Client: The target is a bacterial four helix bundle protein: MKDFRDLKVWQKAVEFFETVVLDLEQFPKTEVVRIISGQVLRSASSISANIAEGYGRHKGAEYIHYLHIARGSTNESIDRYEKLKRLGYIDKKTFIDREGSLEEIRAMLTRMINRISE

The starting minibinder is: MLTEAEKRVEKAEEEAAKLDKKNPSTAEELLIALLEMAMDHLKRAKEAKDPKSREAYITMLELYLTIFERLAERYFEEEEEES

A model of the two together, with the target as the first chain:
């Protein structure tokens, strides 16, 4: 494994971020959408950014710290996509797909945290 | 390279100056947010004491810039076609 770019979880987090950009581009131009769009873009970007930053650190506490931040941002992104669904900006099928991707990322982060902690 | 990334950020800042920051559209909000993330990571890259951390900041900075540049090109092209 060359660096953080070879991590599957990082690749999936970047792919999710790119998907978020595409989703947000298609939304109507309301103030509520604008506010939520900024928030979800930032939480989605935080997932991959913190994985990358943590990977370059010591094994142990610093790495785990960044992985916890990434997992928190994953949960934050689920919350914001839930809100987009409830407000009618994405349909149930789209939400299930996005939540599924985030759940996969969260599971990978949890396994990494547990493995490093043990 | 930091120098190349700095030039890309400067150009992005010039383009973003054309955006309505008071009452942005969703497209403008995305561009503004991407630039903010790029600028934050540029600052972190410049301040980083560890080469591995600096490399991570630069990688994310370049991702944000690449997406910004693609969206900015489409945004200004679409605005031109609609005018």
């Amino acid at each position: 494994m060359k660096d953080f770019r070879d991590l599957k979880v990082w690749q999936k987090a970047v792919e999710f971020f790119e998907t978020v950009v595409l989703d947000l581009e298609q939304f109507p131009k309301t103030e509520v959408v604008r506010i939520i769009s900024g928030q979800v873009l930032r939480s989605a970007s935080s997932i991959s950014a913190n994985i990358a930053e943590g990977y370059g650190r010591h094994k142990g506490a610093e790495y785990i710290h960044y992985l916890h931040i990434a997992r928190g941002s994953t949960n934050e992104s689920i919350d914001r996509y839930e809100k987009l669904k409830r407000l009618g900006y994405i349909d149930k099928k789209t939400f299930i797909d996005r939540e599924g991707s985030l759940e996969e990322i969260r599971a990978m982060l949890t396994r990494m945290i547990n493995r490093i902690s043990e | 390279m930091l120098t190349e990334a700095e030039k890309r950020v400067e150009k992005a800042e010039e383009e973003a100056a054309k955006l309505d920051k008071k009452n942005p559209s969703t497209a403008e909000e995305l561009l503004i947010a991407l630039l903010e993330m790029a600028m934050d990571h540029l600052k972190r890259a410049k301040e980083a004491k560890d080469p591995k951390s600096r490399e991570a900041y630069i990688t994310m900075l370049e991702l944000y810039l690449t997406i910004f540049e693609r969206l900015a090109e489409r945004y200004f092209e679409e605005e031109e076609e609609e005018s």

Consultant: All structures and outcomes here are computed predictions, not measurements.

Client: Binder Glu29 forms salt bridges with target Arg34 and Arg42, and Met37 rests on target Leu41 and Ser45. Are E29Y and M37N together bad news for binding?

Consultant: Yes, predicted binding suffers badly, and no reliable complex emerges. Losing both an acid and a hydrophobic contact could explain it.

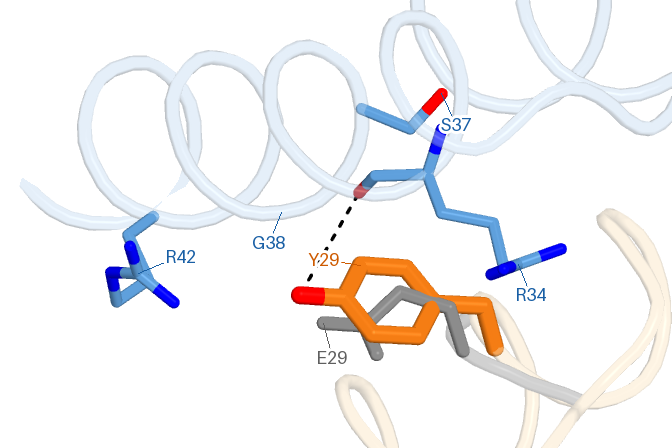
E29Y near target Arg34 and Arg42, with old side chains gray, new ones orange and target residues blue. Only one of the repeated predictions is pictured each time, with dashes for its possible hydrogen bonds; some don't hold up in repeat predictions, and the text doesn't count them.

Client: Binder Ala33 grazes target Leu41 and Arg42, Glu36 pairs with Arg42, and Ala56 sits against Phe4 and Ala52. Suppose A33D, E36A and A56G were present. Would this be a poorer binder?

Consultant: Yes, a much poorer one in the prediction. Asp33 meets the target's Leu41, Gly56 hardly reaches Phe4, and both salt bridges to Arg42 vanish. The blame can't be divided.

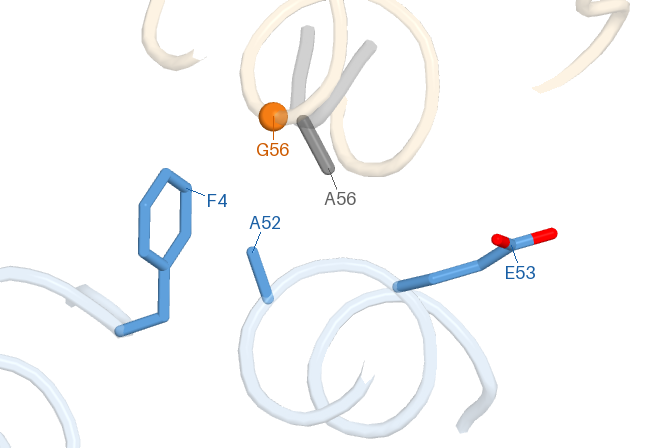
A56G beside target Phe4 and Ala52.

Client: Would you expect A33T alone, at that lightly touching position, to help engagement?

Consultant: No, predicted engagement seems unaffected. Thr33 packs against target Leu41 and Arg42, but binder Glu29 loses its Arg42 bridge, perhaps cancelling the gain.

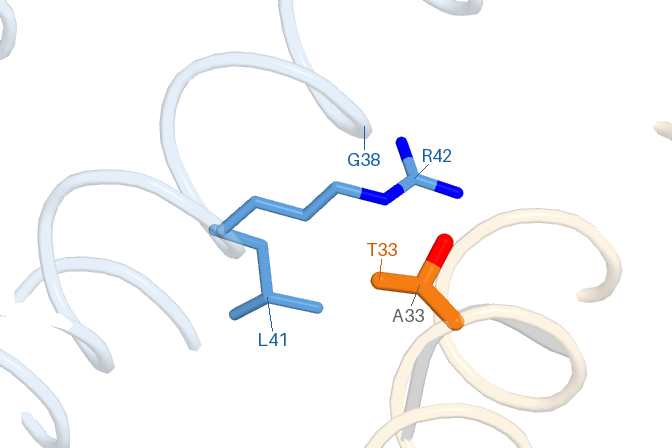
A33T beside target Leu41 and Arg42.

Client: Binder Thr26 skims the target around Pro28, Leu30 lies on Leu24, Glu25 and Leu41, and Ser53 brushes Arg57. Do T26N, L30Y and S53E spell trouble?

Consultant: Yes, predicted binding falls sharply, leaving no trustworthy pose. Tyrosine may crowd the target's leucines, or Glu53 may repel nearby target acids.

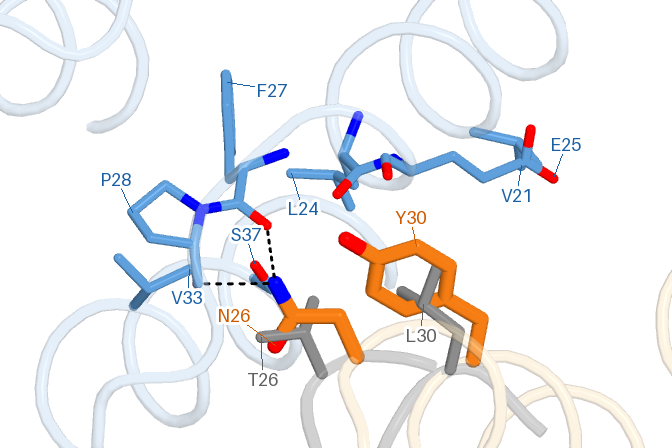
T26N and L30Y near target Leu24, Glu25 and Pro28.

Client: Suppose E29L alone replaced the glutamate that pairs with target Arg34 and Arg42. A poorer binder?

Consultant: Yes, the prediction is poorer. Leu29 still leans on Arg34 but cannot form salt bridges. Since A33T lost the Arg42 bridge without net cost, the Arg34 pairing probably matters more.

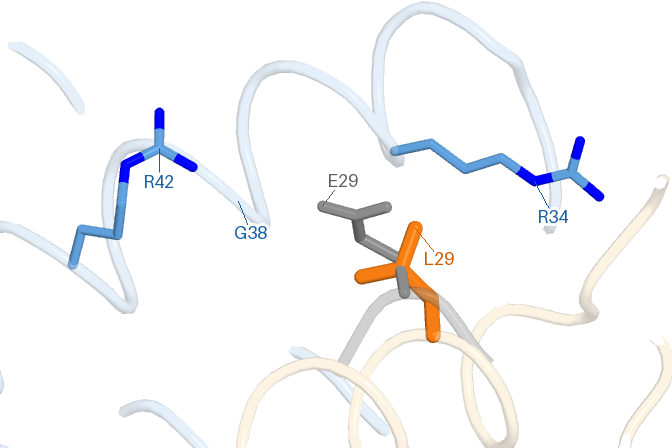
E29L near target Arg34 and Arg42.

Client: Binder Ser53 only just reaches target Arg57. Would you expect S53K to help?

Consultant: Yes, it is predicted to help, and this variant becomes the incumbent. Lys53 forms a salt bridge with target Glu62, likely because its long, positive side chain reaches an acid that serine cannot.

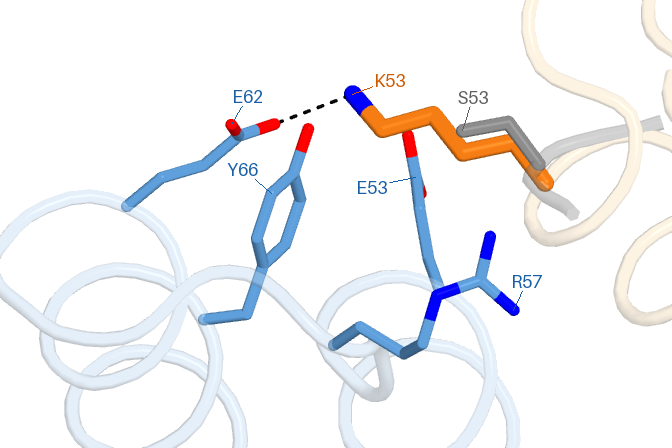
S53K among target Glu53, Arg57, Glu62 and Tyr66.

Client: Binder Met60 nestles against target Trp10, Ser48 and Ala49. Is M60I bad news?

Consultant: Yes, predicted binding suffers greatly, with no dependable placement. Isoleucine is also hydrophobic, but it is shorter and branches near the backbone, so it probably cannot fit where flexible methionine does.

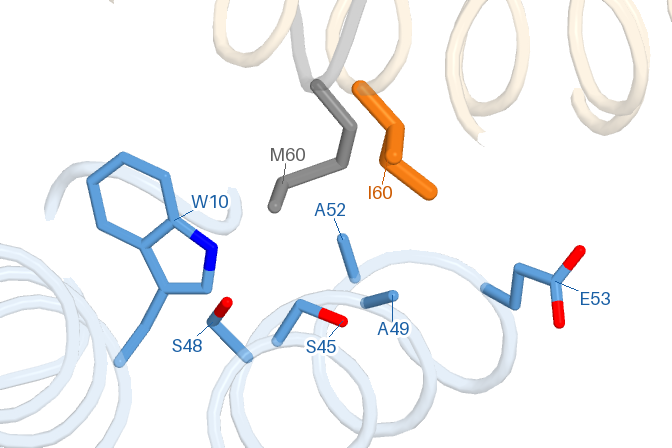
M60I near target Trp10, Ser48 and Ala49.

Client: Binder Leu30 touches target Leu24 and Glu25, and Leu34 touches Phe17. Would L30N with L34K make a poorer binder?

Consultant: Yes, far poorer in the prediction, and its position becomes uncertain. Polar groups presumably give up water here without finding good partners.

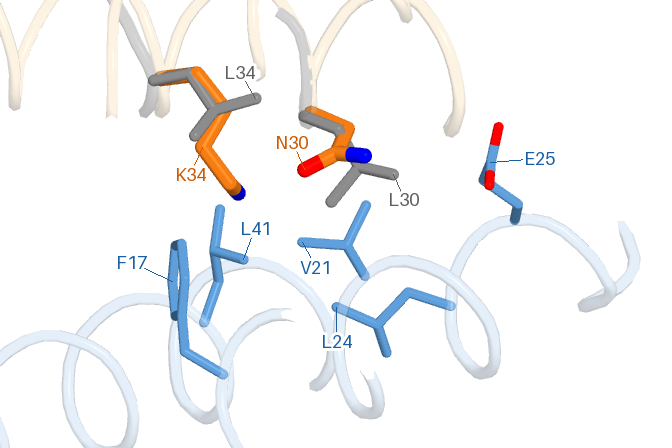
L30N and L34K, laid onto the earlier design's pose, near target Phe17, Leu24 and Leu41.

Client: Binder Glu36, Lys53 and Arg74 pair with target Arg42, Glu62 and Glu25, respectively. Should E36W, K53I and R74N help engagement?

Consultant: No, they are predicted to hinder it severely, and no convincing complex forms. Each removes a complementary charge, a plausible shared cause.

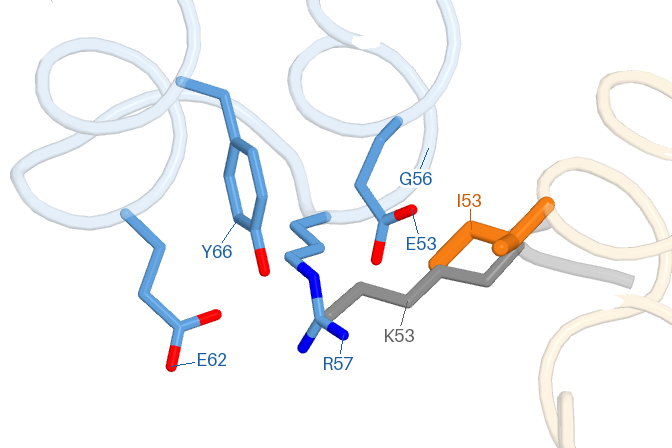
K53I near target Glu53, Glu62 and Tyr66.

Client: Binder Thr59 fits against target Phe4, Arg5 and Trp10, hydrogen bonding to Arg5. Is T59Q bad for binding?

Consultant: Yes, predicted binding drops steeply and the docking becomes unreliable. Glutamine can hydrogen bond too, but is probably too long for this snug spot.

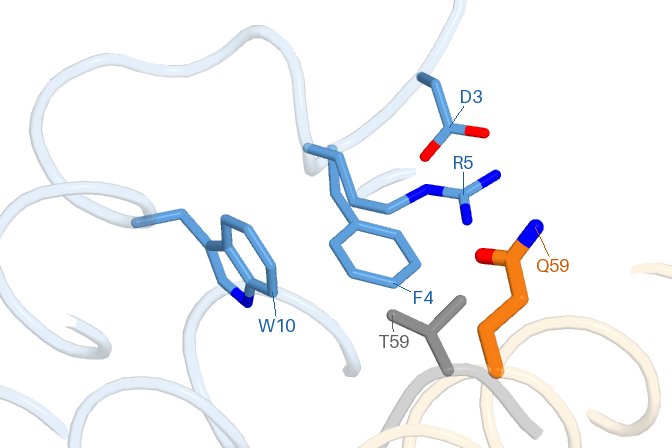
T59Q among target Phe4, Arg5 and Trp10.

Client: Binder Tyr64 lies against target Phe17 and Ser45. Suppose Y64E were present. Would the binder be poorer?

Consultant: Yes, much poorer as modelled, without a credible pose. The edit likely trades aromatic packing for a buried, unpaired charge.

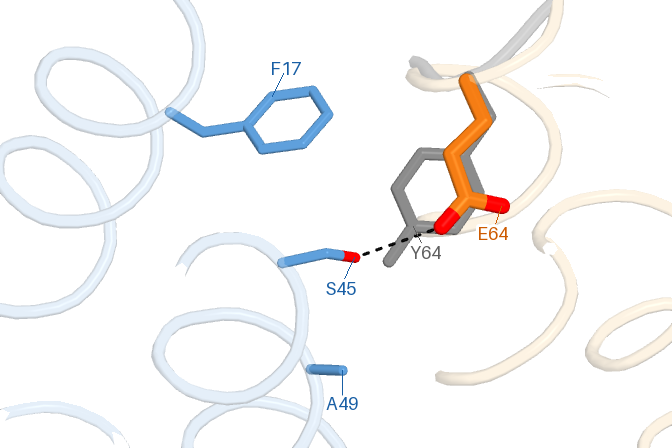
Y64E near target Phe17 and Ser45.

Client: Binder Ala33 still grazes target Leu41 and Arg42, while Glu55 pairs with Arg5. Would you expect A33T plus E55D to help?

Consultant: Yes, the prediction improves, and both edits join the incumbent. Thr33 packs against target Leu41 and Arg42, while Asp55 keeps the Arg5 bridge despite lying near negative Asp3. A33T was neutral earlier, hinting at E55D or the combination, but the contacts offer no clear explanation.

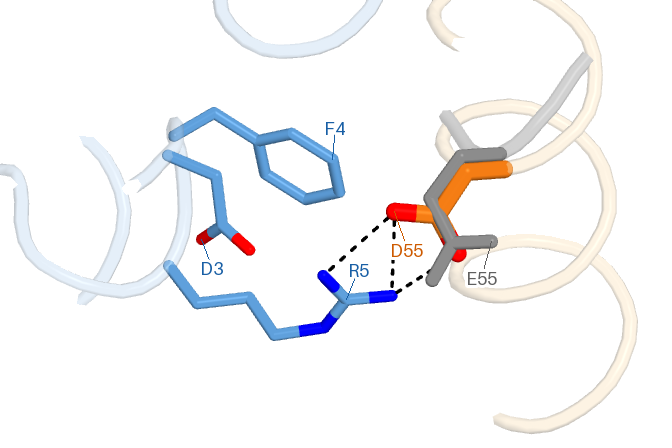
E55D near target Asp3 and Arg5.

Client: Binder Leu30 contacts target Leu24 and Glu25; Met37 contacts Phe17, Leu41 and Ser45; Leu71 contacts Val21 and Glu25. Are L30I, M37L and L71V bad news?

Consultant: No, good news: predicted binding rises, and all are carried forward. Ile30 adds target Leu41, while Leu37 keeps only Ser45 and Val71 only Glu25. Staying hydrophobic may preserve the fit, though the contacts don't explain the gain or single out an edit.

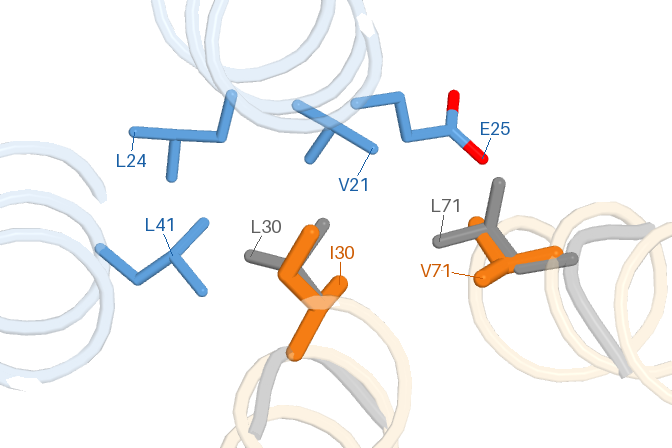
L30I and L71V near target Val21, Leu24, Glu25 and Leu41.

Client: Binder Pro24 and Glu29 both press on target Arg34, adding a backbone hydrogen bond and a salt bridge, respectively. With P24L and E29A, would the binder be poorer?

Consultant: Yes, it is predicted to be poorer. Both replacements still touch Arg34, but those polar links disappear. New contacts from binder Ser25 and Thr26 apparently don't compensate.

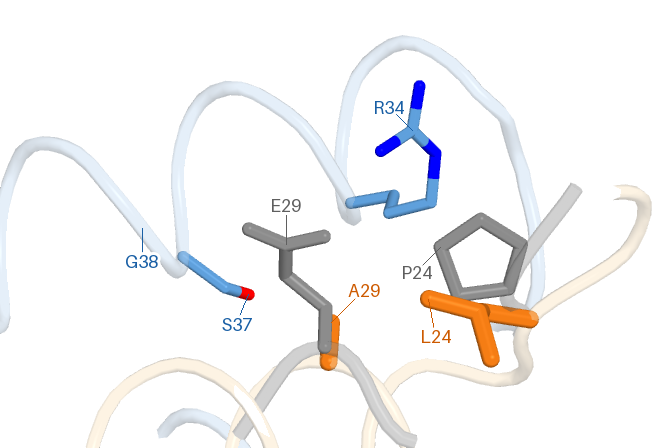
E29A and P24L around target Arg34.

Client: Binder Pro24 holds target Arg34, Thr66 has no lasting contact, and Arg74 pairs with Glu25. Should P24L, T66D and R74K help?

Consultant: No, they are expected to hinder engagement. Leu24 and Lys74 scarcely reach their partners, and Asp66 makes no stable contact. Proline may shape the loop, and lysine may lack arginine's reach, but neither edit is isolated.

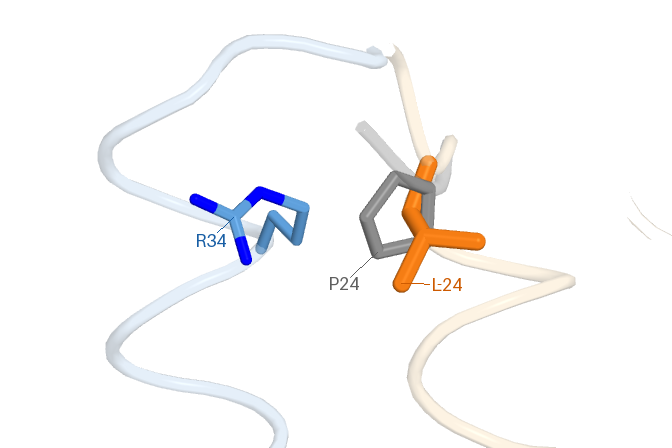
P24L beside target Arg34.

Client: Binder Arg44 and Lys53 form salt bridges with target Glu53, and Tyr57 hydrogen bonds to it. Lys53 also engages target Glu62 and Tyr66. Are R44D, K53G and Y57F bad news?

Consultant: Yes, predicted binding suffers. Asp44 and Gly53 lose touch with the target, and Phe57 packs without the hydrogen bond, probably leaving the target's acids short of partners.

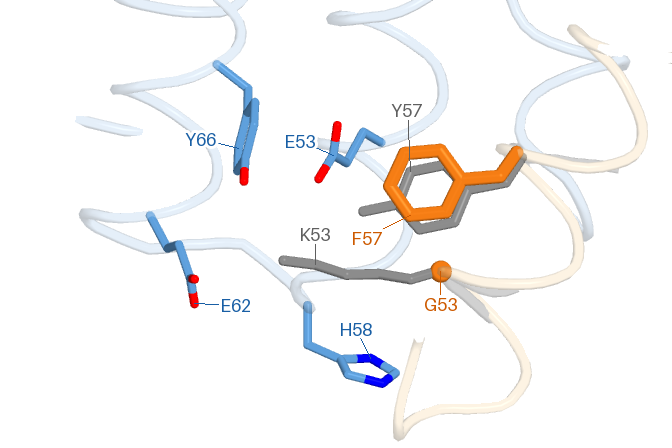
K53G and Y57F near target Glu53, Glu62 and Tyr66.

Client: Which design comes out best?

Consultant: The incumbent carrying L30I, A33T, M37L, S53K, E55D and L71V, predicted to bind far better than the start, with a confidently modelled interface: MLTEAEKRVEKAEEEAAKLDKKNPSTAEEILITLLELAMDHLKRAKEAKDPKKRDAYITMLELYLTIFERVAERYFEEEEEES

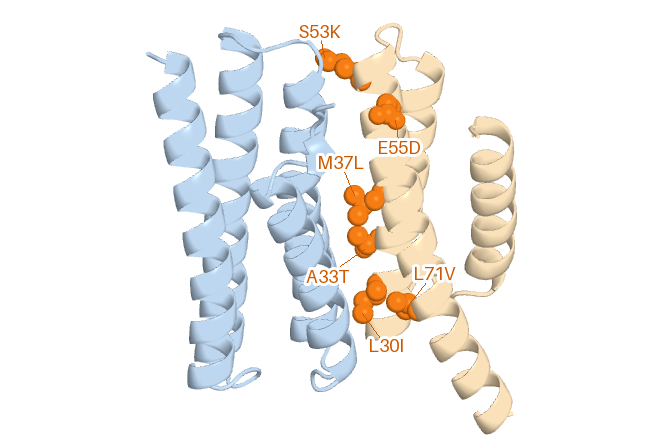
The final complex, target pale blue and binder pale orange, with changed side chains as orange spheres.

Client: So what does this target want from a binder?

Consultant: The predictions favor a closely fitted, mostly hydrophobic core on the binder's second and third helices. Single edits support Thr59 against target Phe4, Arg5 and Trp10, Met60 against Trp10, Ser48 and Ala49, and Tyr64 against Phe17. Combined edits suggest aliphatic side chains at binder positions 30, 34, 37 and 71, and alanine at 56.

Around that core they favor complementary charges, most clearly binder Glu29 for target Arg34 and Lys53 for Glu62. With less direct support, they favor binder acids at 36 and 55 for target Arg42 and Arg5, Arg44 and Tyr57 for Glu53, Arg74 for Glu25, and Pro24 beside Arg34. They disfavor putting charges in the hydrophobic core, stripping the surrounding salt bridges, and assuming that similar chemistry guarantees a fit at positions 59 and 60.